Engineer: The target is the bacterial S23 ribosomal protein: MAAFQDGARMRLENLDIWRRSVDLSVEIYQHFAGHRDFGFRDQITRSSLSLPSNIAEGFERASEREKALFLNYAKGSAGELKTQLIIGYRIGYIPEDMSNKWGEEVEQLSRMLFAIMRKLK

The starting minibinder is: MTLEEYRESLALLAILVRAIGGMGKADQLKPVLSMVEISISVLEPRAKVDPEAAEILRGYQRLARKAERRIRRVEAQ

The two are predicted to dock like this:
């Protein structure tokens, strides 16, 4: 019973964090589509994409240890993205309302990833 | 995921393929292709018994082929 319930809960949590992280990545790519600072654009879009990519890899794995590994990579990408959002706001690349919206979303996703990872260890 | 959530995610992934393809970044297209392929693997058994799932699956398969072509084009340069 416990393993059965844990499996169902993990699927639901992975779905929510994955779909939200894809949506966040889309918004960031669209914002930077015409951006002239190619170095900054490439870094922030890559970080935003690594988030859903690593979550999906974790979902694909059968082993709970492997799932936790990829979710940890996703959490690292979330931290990198948070830093880039702060910098982007301060240098004028990201408006305040977008920086707040995206920063809150990344923070929530990071906390959810951490909670899922603790259940897997 | 519900079939509606797969349909919504397909739309988001298609936007990523278009945006990244415009940037010419094969290394960023490969993670998107991987996510598309994971969705295909989940949808395939459902498509055998559900016509709606089969329709959505074909959408993911078309996107996978598009992403593959763009990766090959960039890497051939």
């Amino acid at each position: 019973m416990a393993a059965f319930q844990d499996g169902a809960r993990m699927r639901l949590e992975n779905l929510d964090i994955w779909r939200r992280s894809v949506d966040l990545s889309v918004e960031i790519y669209q914002h930077f589509a015409g951006h002239r600072d190619f170095g900054f654009r490439d870094q922030i879009t890559r970080s935003s994409l690594s988030l859903p990519s690593n979550i999906a890899e974790g979902f694909e794995r059968a082993s709970e240890r492997e799932k936790a590994l990829f979710l940890n990579y996703a959490k690292g990408s979330a931290g990198e993205l948070k830093t880039q959002l702060i910098i982007g706001y301060r240098i004028g690349y990201i408006p305040e309302d977008m920086s707040n919206k995206w920063g809150e979303e990344v923070e929530q996703l990071s906390r959810m990833l951490f909670a899922i990872m603790r259940k897997l260890k | 995921m519900t079939l509606e959530e797969y349909r919504e995610s397909l739309a988001l992934l298609a936007i990523l393929v278009r945006a990244i393809g415009g940037m010419g970044k094969a290394d960023q297209l490969k993670p998107v292709l991987s996510m598309v392929e994971i969705s295909i693997s989940v949808l395939e058994p459902r498509a055998k018994v559900d016509p709606e799932a089969a329709e959505i699956l074909r959408g993911y398969q078309r996107l996978a082929r598009k992403a593959e072509r763009r990766i090959r084009r960039v890497e051939a340069q």

Analyst: Every structure and effect here is predicted, and none comes from a measurement.

Engineer: In the binder's first helix, Ile15 rests on target Val26 and Gln30, and Leu16 on Val26 and Tyr29. What is your verdict on I15R with L16H?

Analyst: Very unfavourable; predicted binding drops sharply, and no reliable pose emerges. Polar side chains probably suit this largely hydrophobic patch poorly, though either mutation could be responsible.

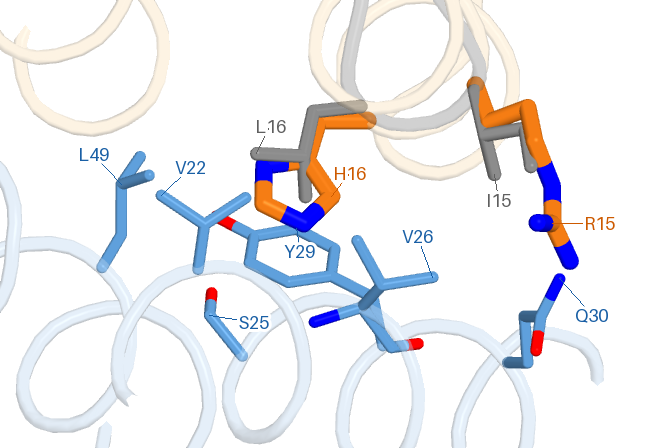
Binder mutations I15R and L16H near target Val26, Tyr29 and Gln30, with old side chains gray, new ones orange and target residues blue. The close-ups each come from a single predicted structure, whose polar contacts are dashed; some don't hold up in repeat predictions, and the text doesn't count them.

Engineer: Binder Gln28, in the second helix, hydrogen-bonds to target Tyr29. Is the Q28V variant a stronger binder than the running best?

Analyst: No, it is predicted to be far weaker, with no dependable placement. Valine's side chain cannot make that hydrogen bond, which may be the cost.

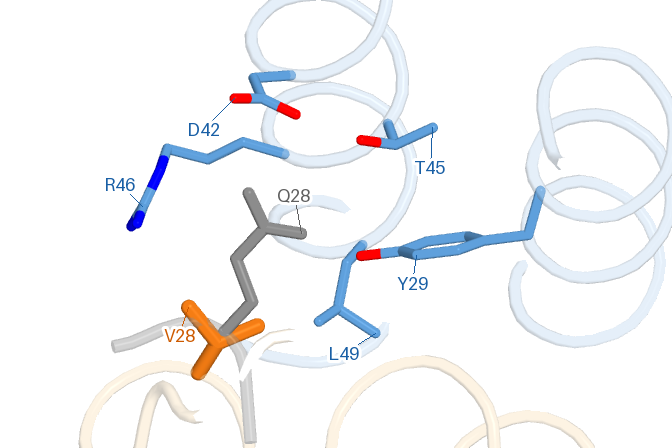
Binder mutation Q28V near target Tyr29, Thr45 and Leu49.

Engineer: In the first helix, binder Glu5 lies against target Arg19. Tighter or looser after E5Y, together with L16M at the target's Val26 and Tyr29 patch?

Analyst: Much looser in the prediction, and the pose is uncertain. Tyrosine may be too bulky, or flexible methionine may fit less snugly than leucine; the effects cannot be separated.

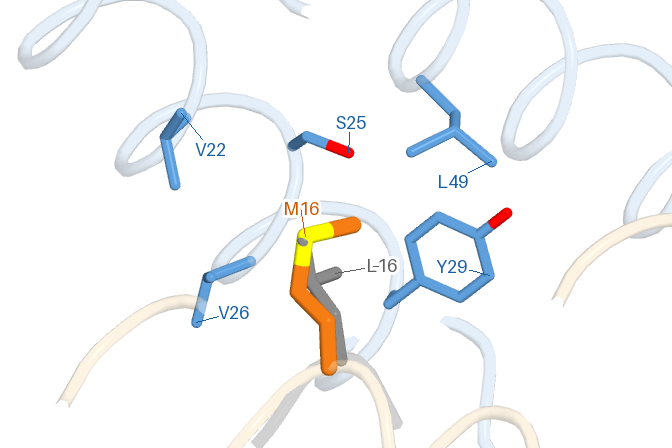
Binder mutation L16M near target Val26 and Tyr29.

Engineer: Binder Leu12, midway along the first helix, touches target Val22, Asp23 and Val26. How do you judge L12Y?

Analyst: Unfavourable; computed binding falls a long way. Tyrosine touches the same residues, so the contacts don't explain the loss. Its rigid ring may fit awkwardly.

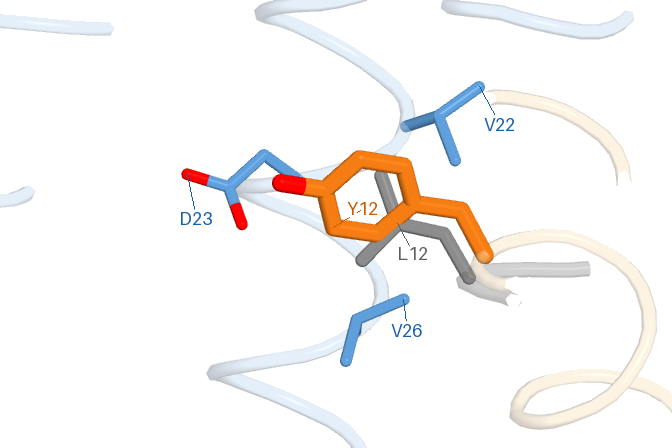
Binder mutation L12Y with target Val22, Asp23 and Val26.

Engineer: A turn earlier, binder Ser9 sits against target Trp18. Does S9W, with L12F at the leucine just discussed, make a stronger binder?

Analyst: No, a much weaker one is expected, and its contacts are unresolved. The added rings plausibly crowd the target helix, though neither is tested alone.

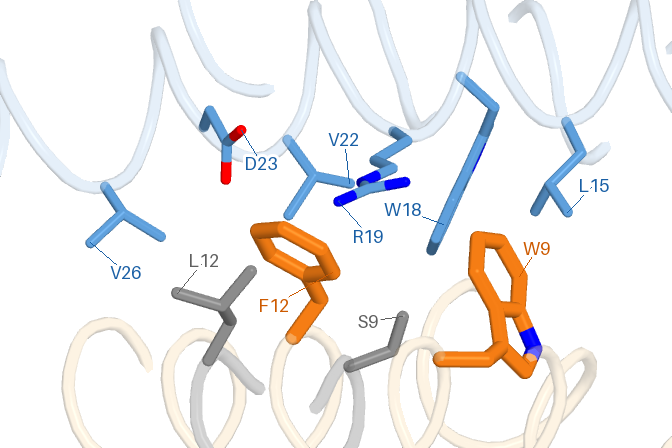
Binder mutations S9W and L12F near target Trp18, Val22 and Val26.

Engineer: Tighter or looser after E5L, replacing the binder glutamate beside target Arg19?

Analyst: Tighter, as modelled, so this becomes the running best. Leu5 lies against target Leu15 and Asp16. Binder Tyr6, Glu8 and Leu13 gain contacts with target Leu15, Arg19 and Val22 respectively, while binder Met1 leaves target Leu15 and binder Ile15 leaves target Gln30. Leucine probably helps by covering a hydrophobic spot and removing negative charge near Asp16.

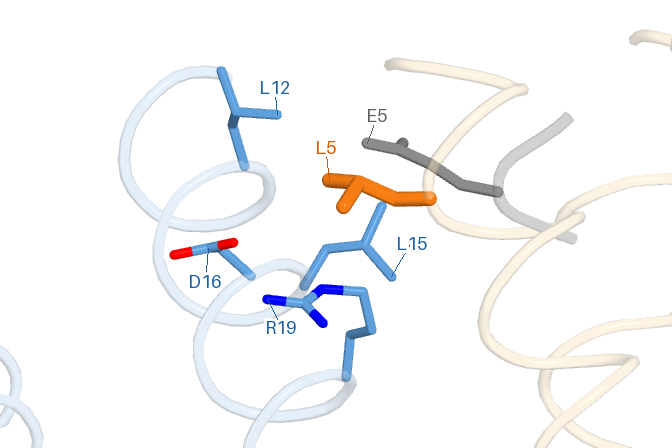
Binder mutation E5L with target Leu15, Asp16 and Arg19.

Engineer: Carrying Leu5 forward, what verdict does S9Q get, at the binder serine against target Trp18?

Analyst: Strongly unfavourable for predicted binding, with no trustworthy pose. Both larger replacements at this position appear in poor variants, suggesting little room beside the tryptophan.

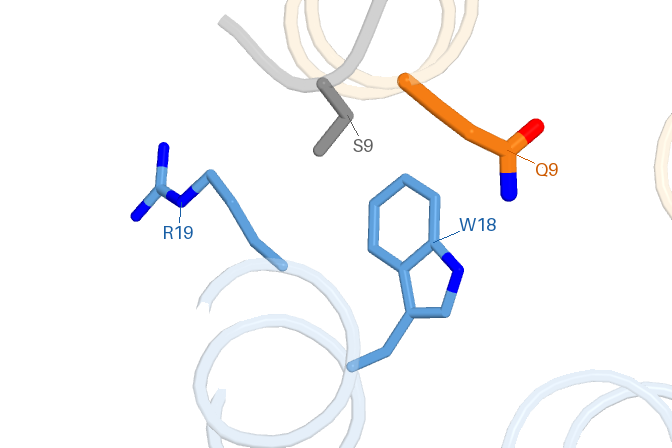
Binder mutation S9Q near target Trp18 and Arg19.

Engineer: Binder Gln28 now both leans on and hydrogen-bonds to target Tyr29. Is Q28S stronger than the running best?

Analyst: No, far weaker by prediction, and it cannot be placed reliably. Serine is polar but short. Taken with valine, this suggests the site needs both glutamine's reach and its hydrogen bonding.

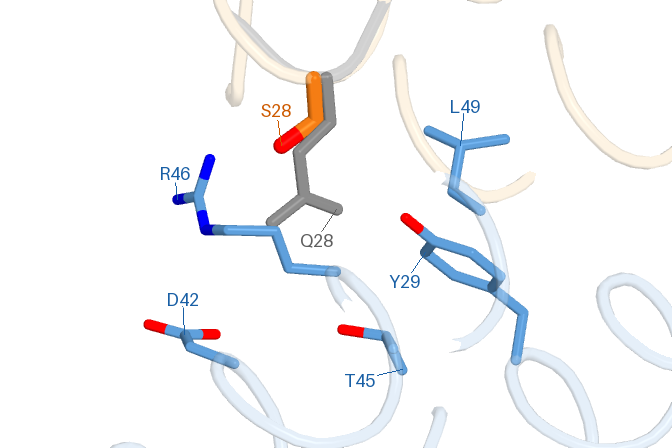
Binder mutation Q28S, laid onto the earlier design's pose, near target Tyr29, Thr45 and Leu49.

Engineer: In the first helix, binder Leu13 touches target Trp18 and Val22, and binder Met23 touches target Tyr29 and Arg41. Tighter or looser with L13W and M23L?

Analyst: The prediction is much looser, without a settled pose. Tryptophan may overfill its site, or leucine may lack methionine's reach.

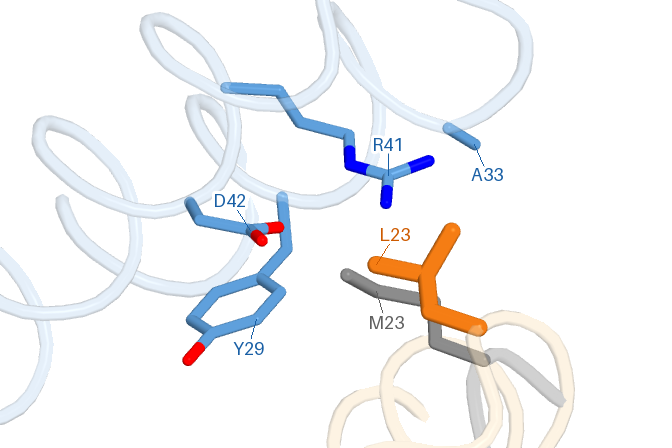
Binder mutation M23L near target Tyr29 and Arg41.

Engineer: Binder Leu16 currently covers target Ser25, Val26 and Tyr29. Your verdict on L16K alone?

Analyst: Unfavourable; expected binding falls steeply, and no credible arrangement appears. Burying a charge without a partner is the likely penalty. Every variant replacing this leucine fares badly, but only this one isolates it.

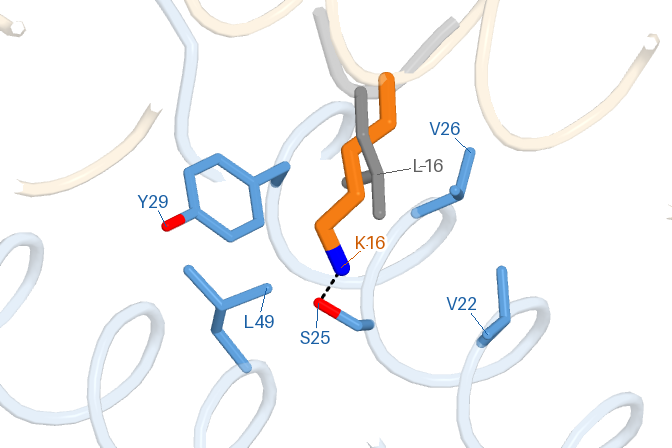
Binder mutation L16K near target Ser25, Val26 and Tyr29.

Engineer: Binder Leu5 contacts target Leu15 and Asp16. Is the L5D variant stronger?

Analyst: No, it is predicted to be weaker. Aspartate only grazes target Arg19, and several neighbouring contacts revert, with binder Met1 replacing Tyr6 on target Leu15. As with glutamate, an acid probably covers that leucine poorly and is repelled by Asp16.

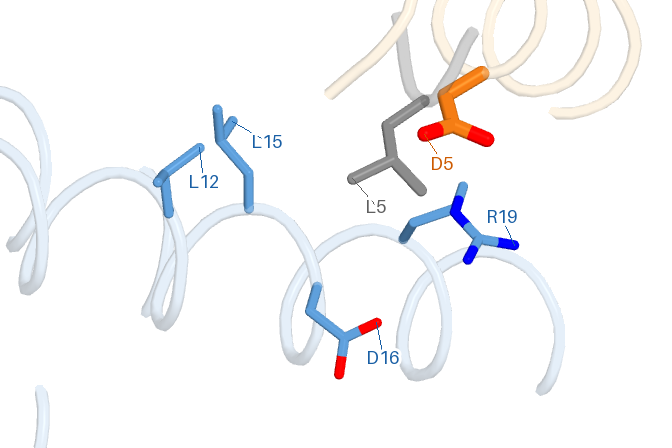
Binder mutation L5D with target Leu15, Asp16 and Arg19.

Engineer: Back to binder Leu12, over target Val22, Asp23 and Val26. Tighter or looser after L12K?

Analyst: Tighter by prediction, making it the running best. Lys12 forms a salt bridge with target Asp23 and still touches Val26, although binder Glu8 loses its bridge to target Arg19 and binder Met35 leaves target Ala56. Lysine seems to suit this boundary, offering its hydrocarbon stem to the valine and its charged tip to the aspartate.

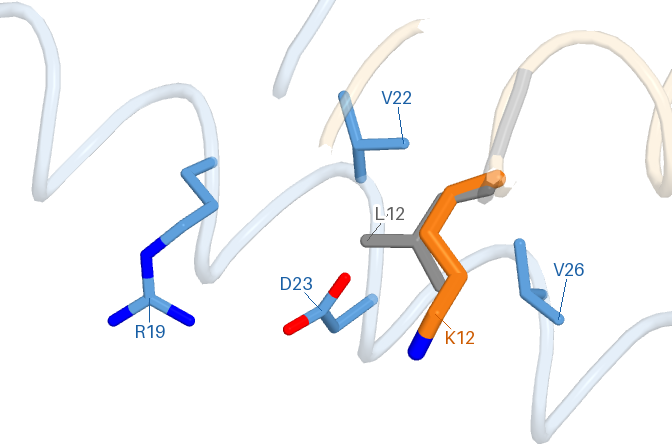
Binder mutation L12K with target Asp23 and Val26.

Engineer: From that design, K12A removes the bridging lysine, and I20Q replaces a first-helix isoleucine resting on target Tyr29. What is the verdict?

Analyst: Unfavourable; computed binding goes down. Ala12 only brushes target Val22, Asp23 and Val26. Gln20 touches and hydrogen-bonds to target Tyr29, which gains packing from binder Ala19 but loses it from Gln28. Binder Glu8 regains its salt bridge. Losing the lysine's bridge may outweigh the gains, but I20Q could also contribute.

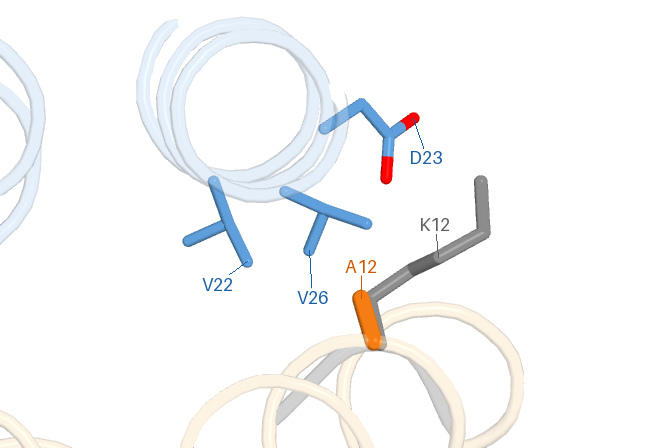
Binder mutation K12A with target Val22, Asp23 and Val26.

Engineer: Binder Leu5 sits on target Leu15, while Tyr60, in the binder's third helix, skims target Trp18. Is L5F with Y60V stronger than the running best?

Analyst: No, far weaker as modelled. Phe5 reaches target Leu15 and Trp18, while Val60 makes no lasting contact. Among other shifts, binder Thr2 and Tyr6 lose target Leu15, and binder Leu13 loses target Val22. The ring may unseat its neighbours, or losing Tyr60 may disturb the binder's fold.

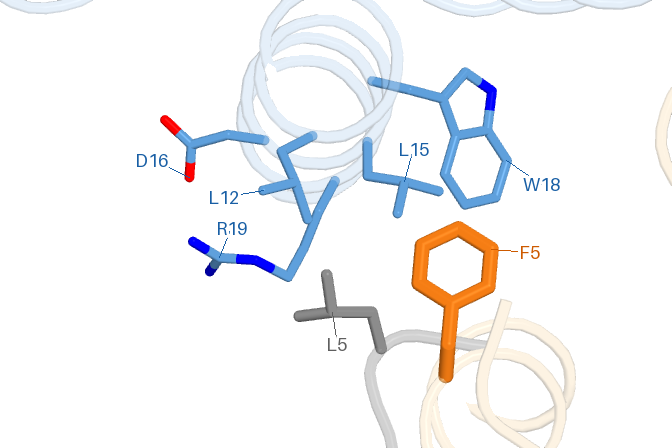
Binder mutation L5F with target Leu15 and Trp18.

Engineer: Binder Ala19, in the first helix, hardly reaches target Tyr29, and binder Ser34, in the second, just grazes target Glu57. Tighter or looser after A19I and S34R?

Analyst: Predicted binding is tighter, and both join the running best. Ile19 nestles against target Tyr29 and Gln30, while Arg34 lies along target Glu57 and forms a salt bridge with it. Longer side chains apparently close gaps with matching chemistry, though neither can be credited alone.

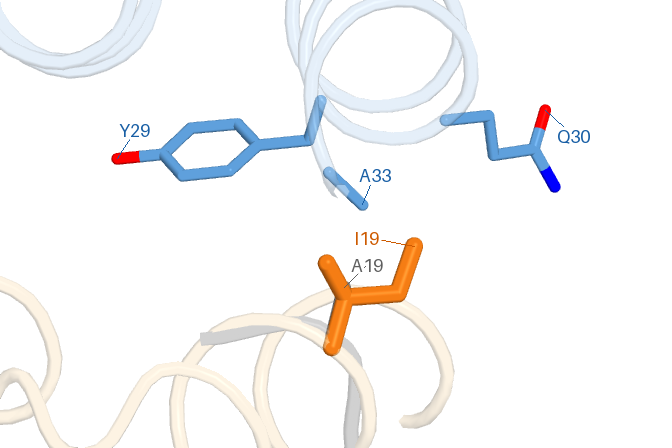
Binder mutation A19I with target Tyr29, Gln30 and Ala33.

Engineer: How would you rate L5M, at the binder leucine on target Leu15?

Analyst: Neutral; predicted binding is essentially flat, so Leu5 stays. Methionine touches target Leu15, Asp16 and Arg19. Either nonpolar chain presumably covers Leu15 adequately, with the extra contacts adding little.

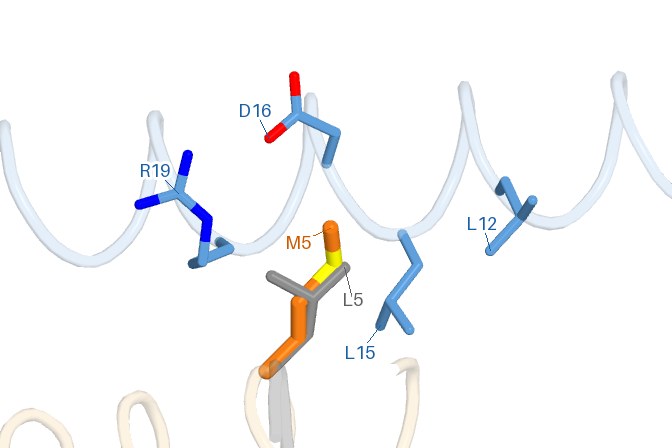
Binder mutation L5M with target Leu15, Asp16 and Arg19.

Engineer: Binder Lys12 pairs with target Asp23 and leans on Val26. Is K12N a stronger binder?

Analyst: No, it is expected to be far weaker. The binder shifts, putting Asn12 against target Ser53, and binder Tyr6, Leu13 and Ile38 lose target Leu15, Val22 and Glu57 respectively. Short, neutral asparagine cannot keep the salt bridge, which may help position the helix.

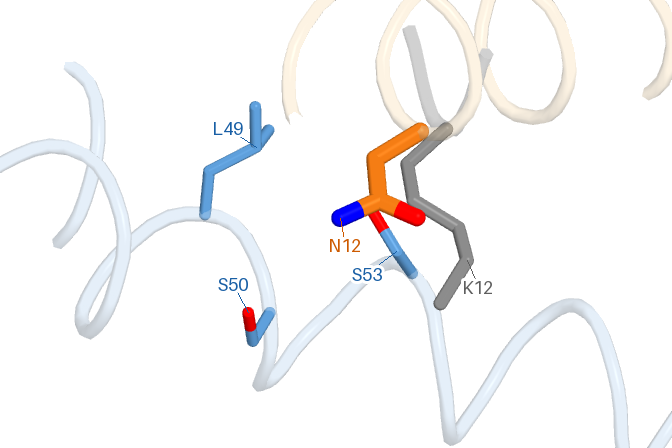
Binder mutation K12N, with the old binder laid onto the new pose, near target Leu49, Ser50 and Ser53.

Engineer: Which design is best overall?

Analyst: The one carrying E5L, L12K, A19I and S34R. It is predicted to bind far better than the start, with a confidently modelled interface: MTLELYRESLAKLAILVRIIGGMGKADQLKPVLRMVEISISVLEPRAKVDPEAAEILRGYQRLARKAERRIRRVEAQ

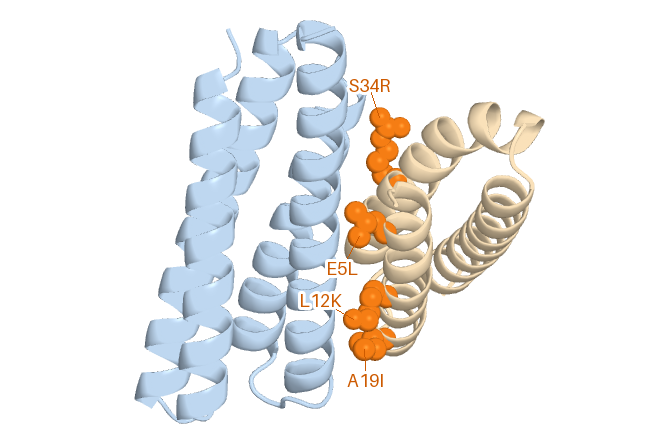
The final complex, with the target pale blue, the binder pale orange and side chains that differ from the start as orange spheres.

Engineer: What does this target want from a binder?

Analyst: The predictions favour two helices with a hydrophobic centre. On the binder's first helix, that means leucine or methionine at 5 for target Leu15, small Ser9 and Leu13 against target Trp18, and Leu16, Ile19, Ile20 and Met23 around target Tyr29. On the second, Gln28 supplies the hydrogen bond to that tyrosine. Binder Pro31, Val32, Met35 and Ile38 cover the target from Leu49 to Glu60, though no variant tests them.

Charges are favoured where they have partners: binder Lys12 with target Asp23 and, less certainly, binder Arg34 with target Glu57, since it arrives together with Ile19. The unchanged binder Lys25 and Asp27 pair with target Asp42 and Arg46.

On the binder, the predictions argue against an acid at 5, a buried charge at 16, enlarging Ser9, shortening Gln28, and tyrosine or asparagine at 12. Every variant adding an aromatic ring to the first helix also fares much worse, although most carry a second mutation.